The target is acetaldehyde dehydrogenase from Bacillaceae.

Target sequence: MTEKIIATNEALALIALLREKYGPIVFIQSAGCCDGTAPMCFLEGDFYLGSRDKLIGHIGDVPYYMHESMMPMWEGMQLVLGVSEGRGASFSLETREDKGFTLVAKKIKN

Starting nanobody (VHH): EVQLVESGGGLVQAGGSLGLSCSASGLIFSESFNGWYRQAPGKQREFVARISPKGITLYADTVKGRFTISRDNAKNTVYLQMNSLKPEDTAVYYCSSARIGGGDYWGQGTLVTVSS

A model of the two together, with the target as the first chain:
């Protein structure tokens, strides 16, 4: 079975930086936000996971959660976590490093 | 409608202290990331401090050890205690609130001037 979510080398490097600077982290992709389907990165323990937040995989030992309402949309797809230049007042950790995490879906063959 | 209102800004001498507060209506702070940003003239808005829904705090390196963020969920209010103030802390301070899966909200700002 192909992993549901994987990361580019650039994303892995940014994750390592954030973990070193801020400690253990977690990813969450919520439903219906103004940020759309963008992943968000927070400290482990920053917030309460709801019963509808489902673990869809790990990037290394970093868990990645997605709200269940989004899961049918990604059926049959592999998600790739990447990095872009980002800016803003968002509380996602990587924006404090002038970066943004990105998510690209690839259709799984067949 | 969500409203965030800052108060407590003013003029203070270097080395002094000042407490800011931010009250919300139309939003429940206990379910939000709450924080402070600041903007000095001619500069981009920068992160100061935030407190997570579970109460975990983060600070900008430039304010660690001098500033303390706290939240009173019963009053729907977040506070920023600023000690050992420097002229470089002069800025308009903005309260901000954000929820996972929701929008970001901002106050109108309160001016803090630190004189040498």
């Amino acid at each position: 079975m192909t992993e549901k979510i994987i990361a580019t080398n650039e994303a892995l490097a940014l994750i390592a930086l954030l973990r070193e600077k801020y400690g253990p982290i977690v990813f969450i992709q919520s439903a219906g936000c103004c940020d759309g389907t963008a992943p968000m990165c927070f400290l482990e323990g920053d917030f309460y996971l709801g019963s509808r937040d489902k673990l869809i995989g790990h990037i290394g030992d970093v868990p990645y959660y997605m709200h269940e309402s989004m899961m049918p949309m990604w059926e049959g797809m592999q998600l790739v976590l990447g990095v872009s230049e980002g800016r803003g007042a968002s509380f996602s950790l990587e924006t404090r490093e002038d970066k943004g995490f990105t998510l690209v879906a690839k259709k799984i063959k067949n | 409608e969500v409203q965030l209102v800052e108060s407590g800004g003013g003029l203070v001498q270097a080395g002094g202290s000042l407490g800011l507060s931010c009250s919300a209506s139309g939003l429940i702070f206990s379910e939000s990331f709450n924080g402070w940003y600041r903007q000095a003239p001619g500069k981009q808005r920068e992160f100061v401090a935030r407190i997570s829904p579970k109460g975990i705090t983060l600070y900008a390196d430039t304010v660690k050890g001098r500033f303390t963020i706290s939240r009173d969920n019963a009053k729907n209010t977040v506070y920023l205690q600023m000690n050992s103030l420097k002229p470089e802390d002069t800025a308009v301070y903005y309260c901000s609130s954000a929820r996972i899966g929701g929008g970001d909200y901002w106050g109108q700002g309160t001016l803090v001037t630190v004189s040498s």

All structures and binding effects here are predictions, so experiments might show something different.

The first variant, L58→W + G101→L, is predicted to lose affinity relative to the starting design, which remains the running best. In CDR2, leucine rests against target L43, whereas tryptophan reaches target R96 and hydrogen-bonds to T95. In CDR3, position 101 trades a backbone hydrogen bond to target S30 for contact with target F47. The binder shifts, and its R50 loses the salt bridge to target D46, a loss the new contacts may not repay.

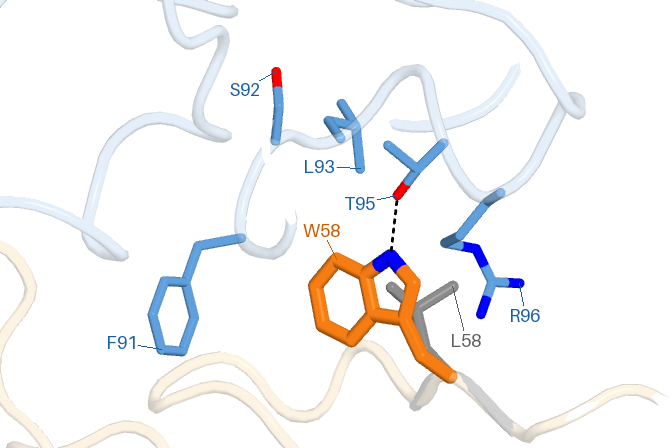
L58→W near target T95 and R96, with the old binder laid onto the new pose, the old side chain gray, the new one orange and target residues blue. Each close-up shows one of several predicted models, with close polar atoms joined by dashes; the text follows the consensus of the predictions, so the two can differ.

Bearing F33→G + R50→Y, the binder is expected to bind far less strongly, and the model cannot place it reliably. In the running best, F33 lies against target F42, D46 and F91, while binder R50 pairs with D46 and also touches F91. Glycine removes an aromatic surface and tyrosine removes a positive charge, so either could be responsible.

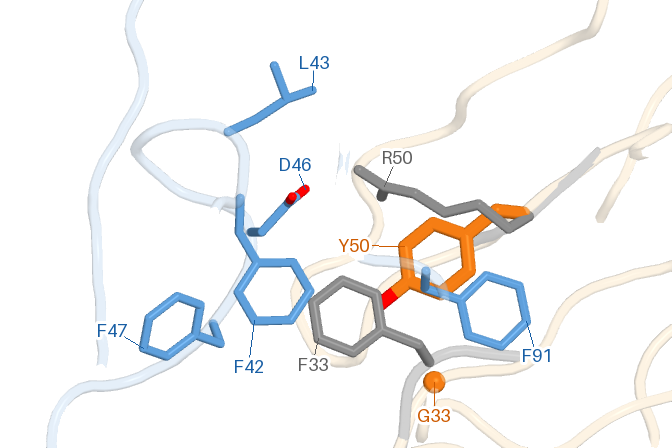
F33→G + R50→Y laid onto the earlier pose, beside target F42, D46 and F91.

L58→Y + G103→R greatly weakens predicted binding, leaving no dependable picture of the complex. Binder L58 has an aliphatic partner in target L43, and a larger, more polar ring may fit there poorly. Binder G103 has no stable contact to lose, so the contacts say little about arginine's effect.

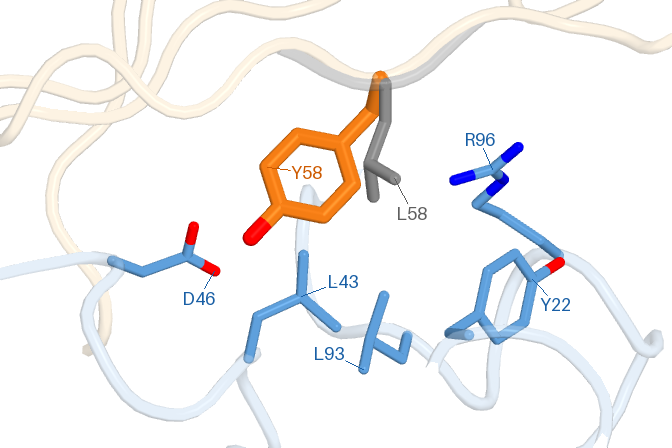
L58→Y laid onto the earlier pose, near target Y22, L43 and R96.

In this model, A98→G + I100→P appears to leave the binder much worse at binding, with its position uncertain. Both original CDR3 residues meet hydrophobic surface: A98 touches target F91, and I100 sits among target I28, M40, F42 and F47. Glycine removes a methyl group and loosens the backbone, while proline restricts it, so the pair probably disturbs both packing and loop shape.

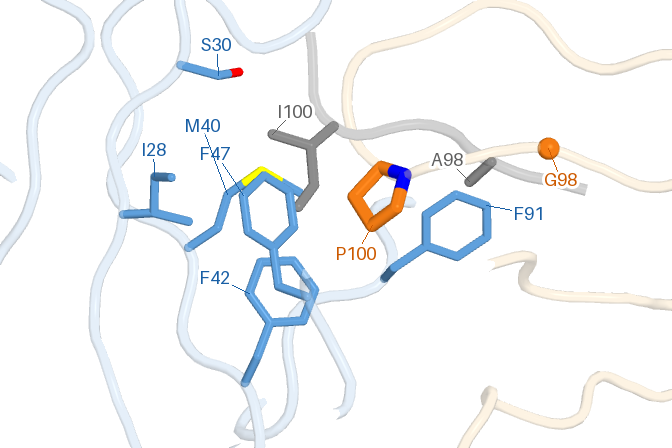
A98→G + I100→P with target I28, M40, F42, F47 and F91.

The I100→F + G101→R variant is a far poorer predicted binder than the running best, and no reliable complex emerges. Phenylalanine keeps position 100 hydrophobic, but its flat ring may not fit where branched isoleucine does. Next door, arginine adds bulk and charge where the glycine backbone bonds to target S30. The two effects cannot be separated.

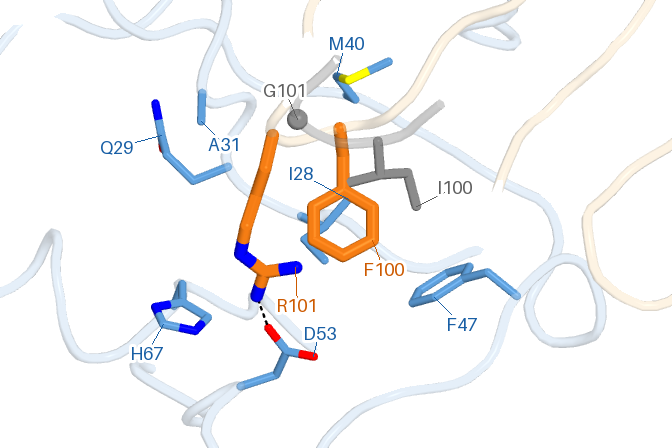
I100→F + G101→R with target I28, M40, F47, D53 and H67.

For S52→I + S96→N, computed affinity falls steeply, and the binding orientation is unresolved. Binder S52 hydrogen-bonds to both the side chain and the backbone of target D46, which an isoleucine side chain cannot do. Binder S96 lies against target F91, where asparagine would bring a larger polar group up to a nonpolar ring.

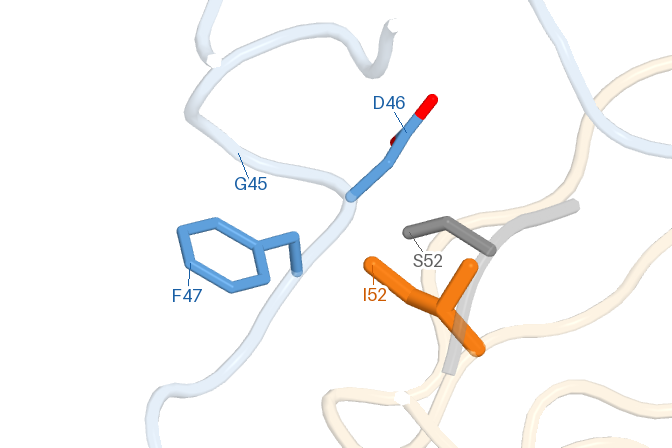
S52→I beside target G45, D46 and F47.

With F33→R + K54→P, the binder is predicted to hold the target far more weakly and has no convincing placement. Arginine puts a charge where binder F33 meets target F42 and F91. Binder K54 runs along target D46, F47 and Y48, forming a backbone-to-backbone hydrogen bond with D46. Proline has no backbone NH and little reach, so it could disrupt both kinds of contact.

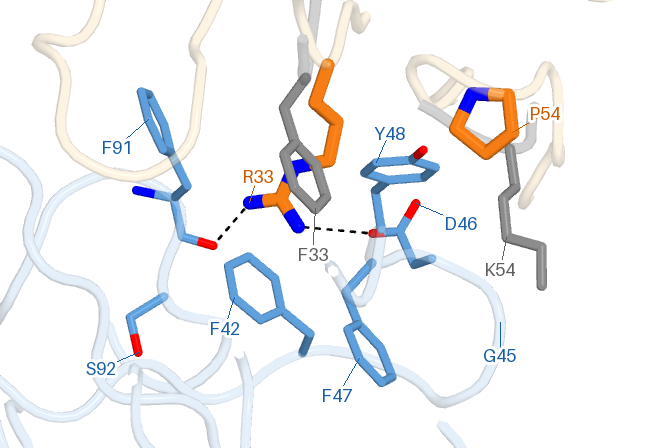
F33→R + K54→P with target F42, D46, F47, Y48 and F91.

G35→A + R50→S sharply weakens modelled binding, and the model settles on no clear arrangement. Serine is too short, and lacks the charge, to reproduce the salt bridge from binder R50 to target D46. Binder G35 only grazes target F91, and an added methyl might crowd that spot. The lost charge is the more obvious suspect, but it is not tested alone.

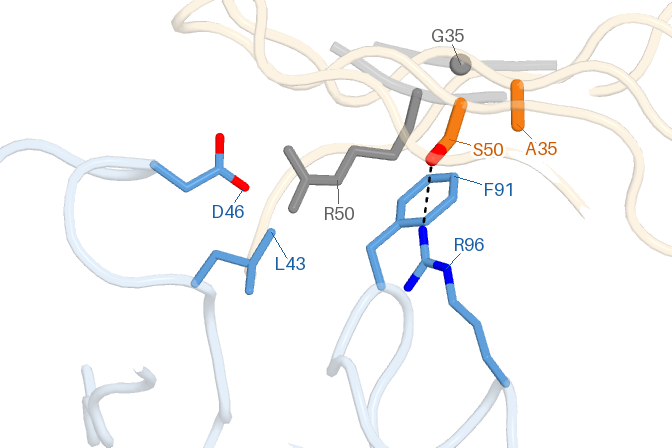
G35→A + R50→S with target L43, D46, F91 and R96.

In the model, I56→T + G103→V leaves the binder much worse at binding, without a trustworthy bound structure. The contacts do not explain so large a drop: binder I56 merely brushes target L43, G45 and D46, and binder G103 has no consistent partner. One possibility is that CDR3 needs glycine's backbone freedom at 103.

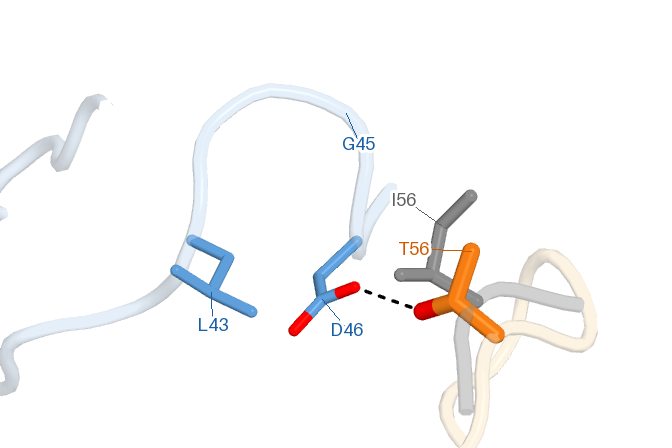
I56→T near target L43, G45 and D46.

The K54→R + G101→Y variant is a better predicted binder and becomes the running best. Arginine keeps lysine's contacts with target D46, F47 and Y48, including the backbone bond. In place of glycine's bond to target S30, tyrosine lies against target I28, A31, D53 and H67 and hydrogen-bonds to D53, although binder I100 loses touch with target F42. A ring tipped with a hydroxyl suits this mixed nonpolar and polar patch, making tyrosine the likelier contributor, though neither replacement is isolated.

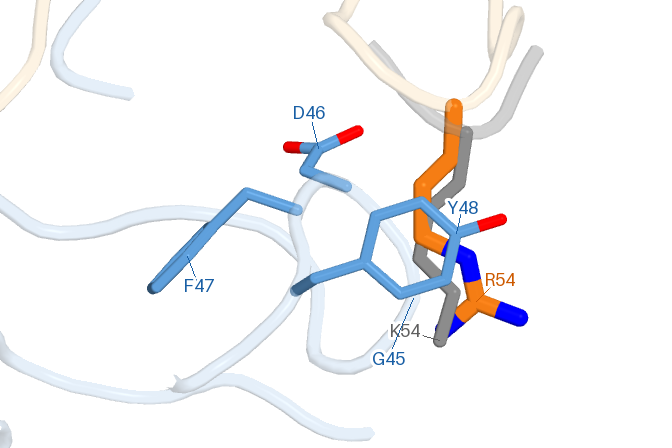
K54→R alongside target D46, F47 and Y48.

Predicted affinity for G102→P + G103→V drops far below the new running best, and the binder's placement becomes unreliable. Little direct contact is at stake, since binder G102 only skims target G32 and binder G103 has no steady partner. Stiffening both glycines may keep CDR3 from presenting its I100 and Y101 to the target.

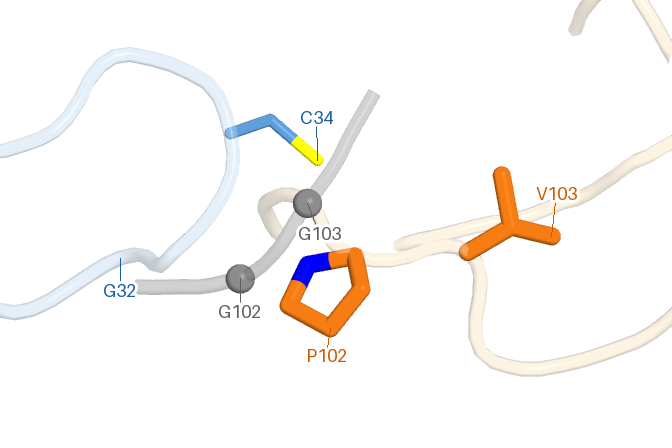
G102→P + G103→V near target G32 and C34.

Carrying L58→I + S96→V, the binder is expected to bind more strongly, and both replacements are kept. Isoleucine retains the contact with target L43 and adds target Y22. Valine meets target F91 as serine does, but offers the ring a nonpolar surface. Elsewhere, binder Y37 gains contact with target S90, while binder I100 loses target M40. These modest changes plausibly refine the hydrophobic fit, though their separate shares are unknown.

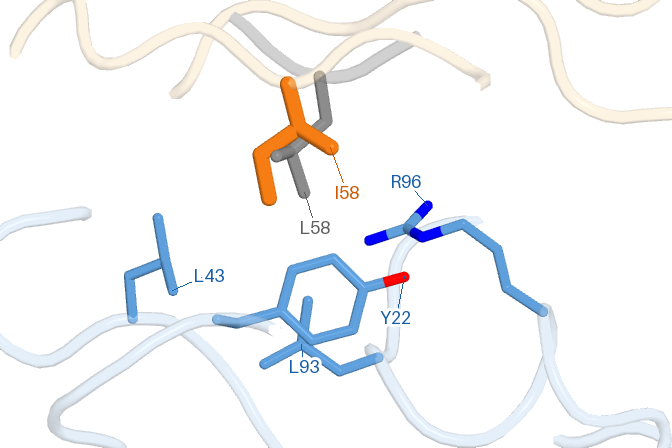
L58→I among target Y22, L43, L93 and R96.

R50→I + I56→L severely weakens predicted binding, and no credible complex is found. Isoleucine might still offer nonpolar surface to target F91, but it cannot form arginine's salt bridge with target D46. The replacement at binder position 56 is conservative and sits at a glancing contact, so suspicion again falls mainly on the loss of R50.

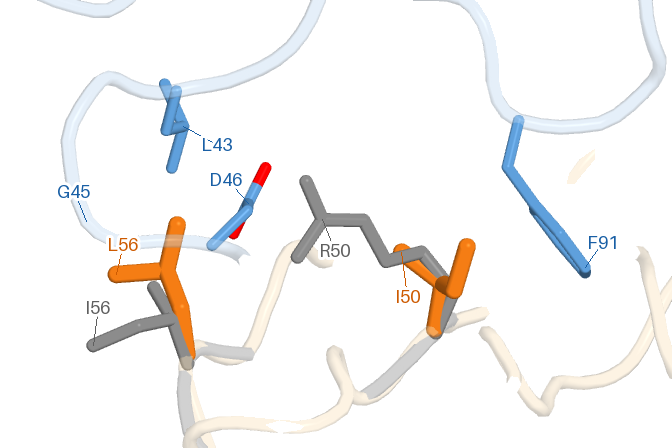
R50→I + I56→L laid onto the earlier pose, near target L43, D46 and F91.

In this model, F33→V + Y101→P appears to make the binder worse at binding. Valine keeps target F91 and picks up target F47, but gives up F42 and D46. Proline retains only target A31 from tyrosine's patch, losing the hydrogen bond to D53. Binder I100 regains target M40 and F42 while leaving I28, which seems too little to offset the removal of both aromatic rings.

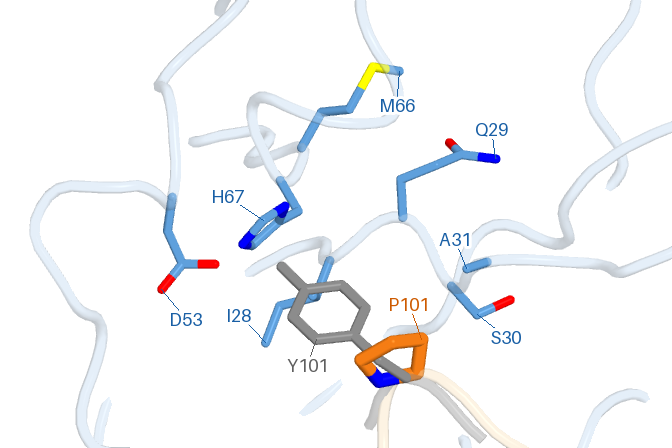
Y101→P with target I28, A31, D53 and H67.

The R54→K + R99→G variant is predicted to bind better than the running best and takes its place. Position 54 returns to lysine with the same contacts. Binder R99 has no stable partner, and glycine there only brushes target F42. The clearer change is at binder Y101, which gains a backbone-to-backbone hydrogen bond with target A31 and contact with M70, keeping its bond to D53 while no longer packing against it. Glycine may let CDR3 settle more favorably, although a contribution from lysine cannot be excluded.

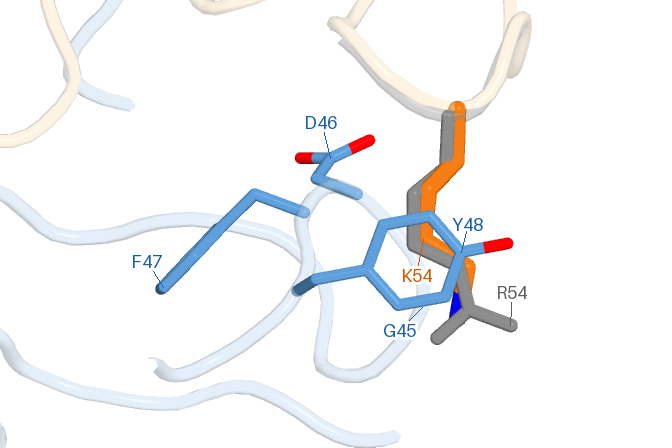
R54→K alongside target D46, F47 and Y48.

With G35→Y + P53→G, computed affinity declines steeply from the running best. Tyrosine turns a glancing contact with target F91 into close packing and a hydrogen bond to its backbone, while glycine gives up proline's contact with target F47 and only grazes D46. CDR3 gains some contacts, but binder F33 loses target F91, binder Y37 stops packing against target S90, and binder R45 loses its backbone bond to target R87. The new ring may displace useful neighbors, and removing proline may loosen CDR2.

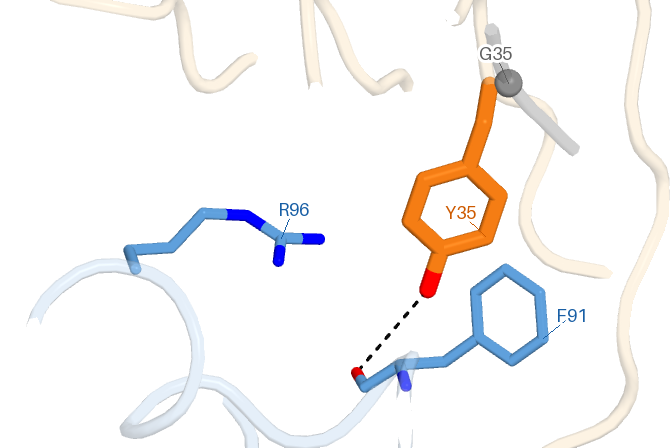
G35→Y beside target F91 and R96.

The best design overall therefore carries L58→I + S96→V + R99→G + G101→Y. It is predicted to bind far better than the starting design, with a confidently modelled interface.

Final sequence: EVQLVESGGGLVQAGGSLGLSCSASGLIFSESFNGWYRQAPGKQREFVARISPKGITIYADTVKGRFTISRDNAKNTVYLQMNSLKPEDTAVYYCVSAGIYGGDYWGQGTLVTVSS

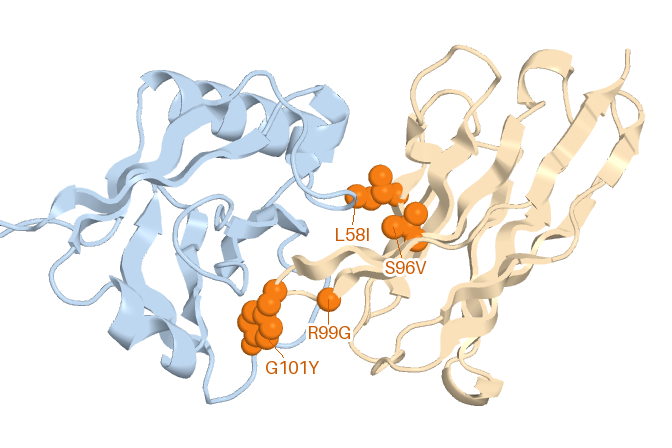
The whole final complex, with the target pale blue, the binder pale orange and side chains that differ from the start as orange spheres.

The predictions favor a binder that meets target D46 with polar groups: a positive R50, a small hydrogen-bonding S52, and the backbone of position 54, where lysine and arginine make the same contacts. Around target F91, they favor the binder's aromatic F33, Y37 and F47 together with its small, nonpolar V96 and A98. Branched aliphatic side chains suit binder position 58, against target L43, and position 100, against target I28 and F47. At binder position 101 they favor tyrosine, which spans target I28, H67 and M70 and hydrogen-bonds to D53, with glycines nearby at binder positions 99, 102 and 103.

Because every variant pairs two replacements, the warnings for single positions are inferences. The predictions argue against removing the binder's R50 charge, S52 hydroxyl or F33 ring, putting large rings at 35, 58 or 100, and introducing proline at 54 or within the contacting stretch of CDR3. New contacts appear to help when the existing hold on target D46 and F91 stays intact.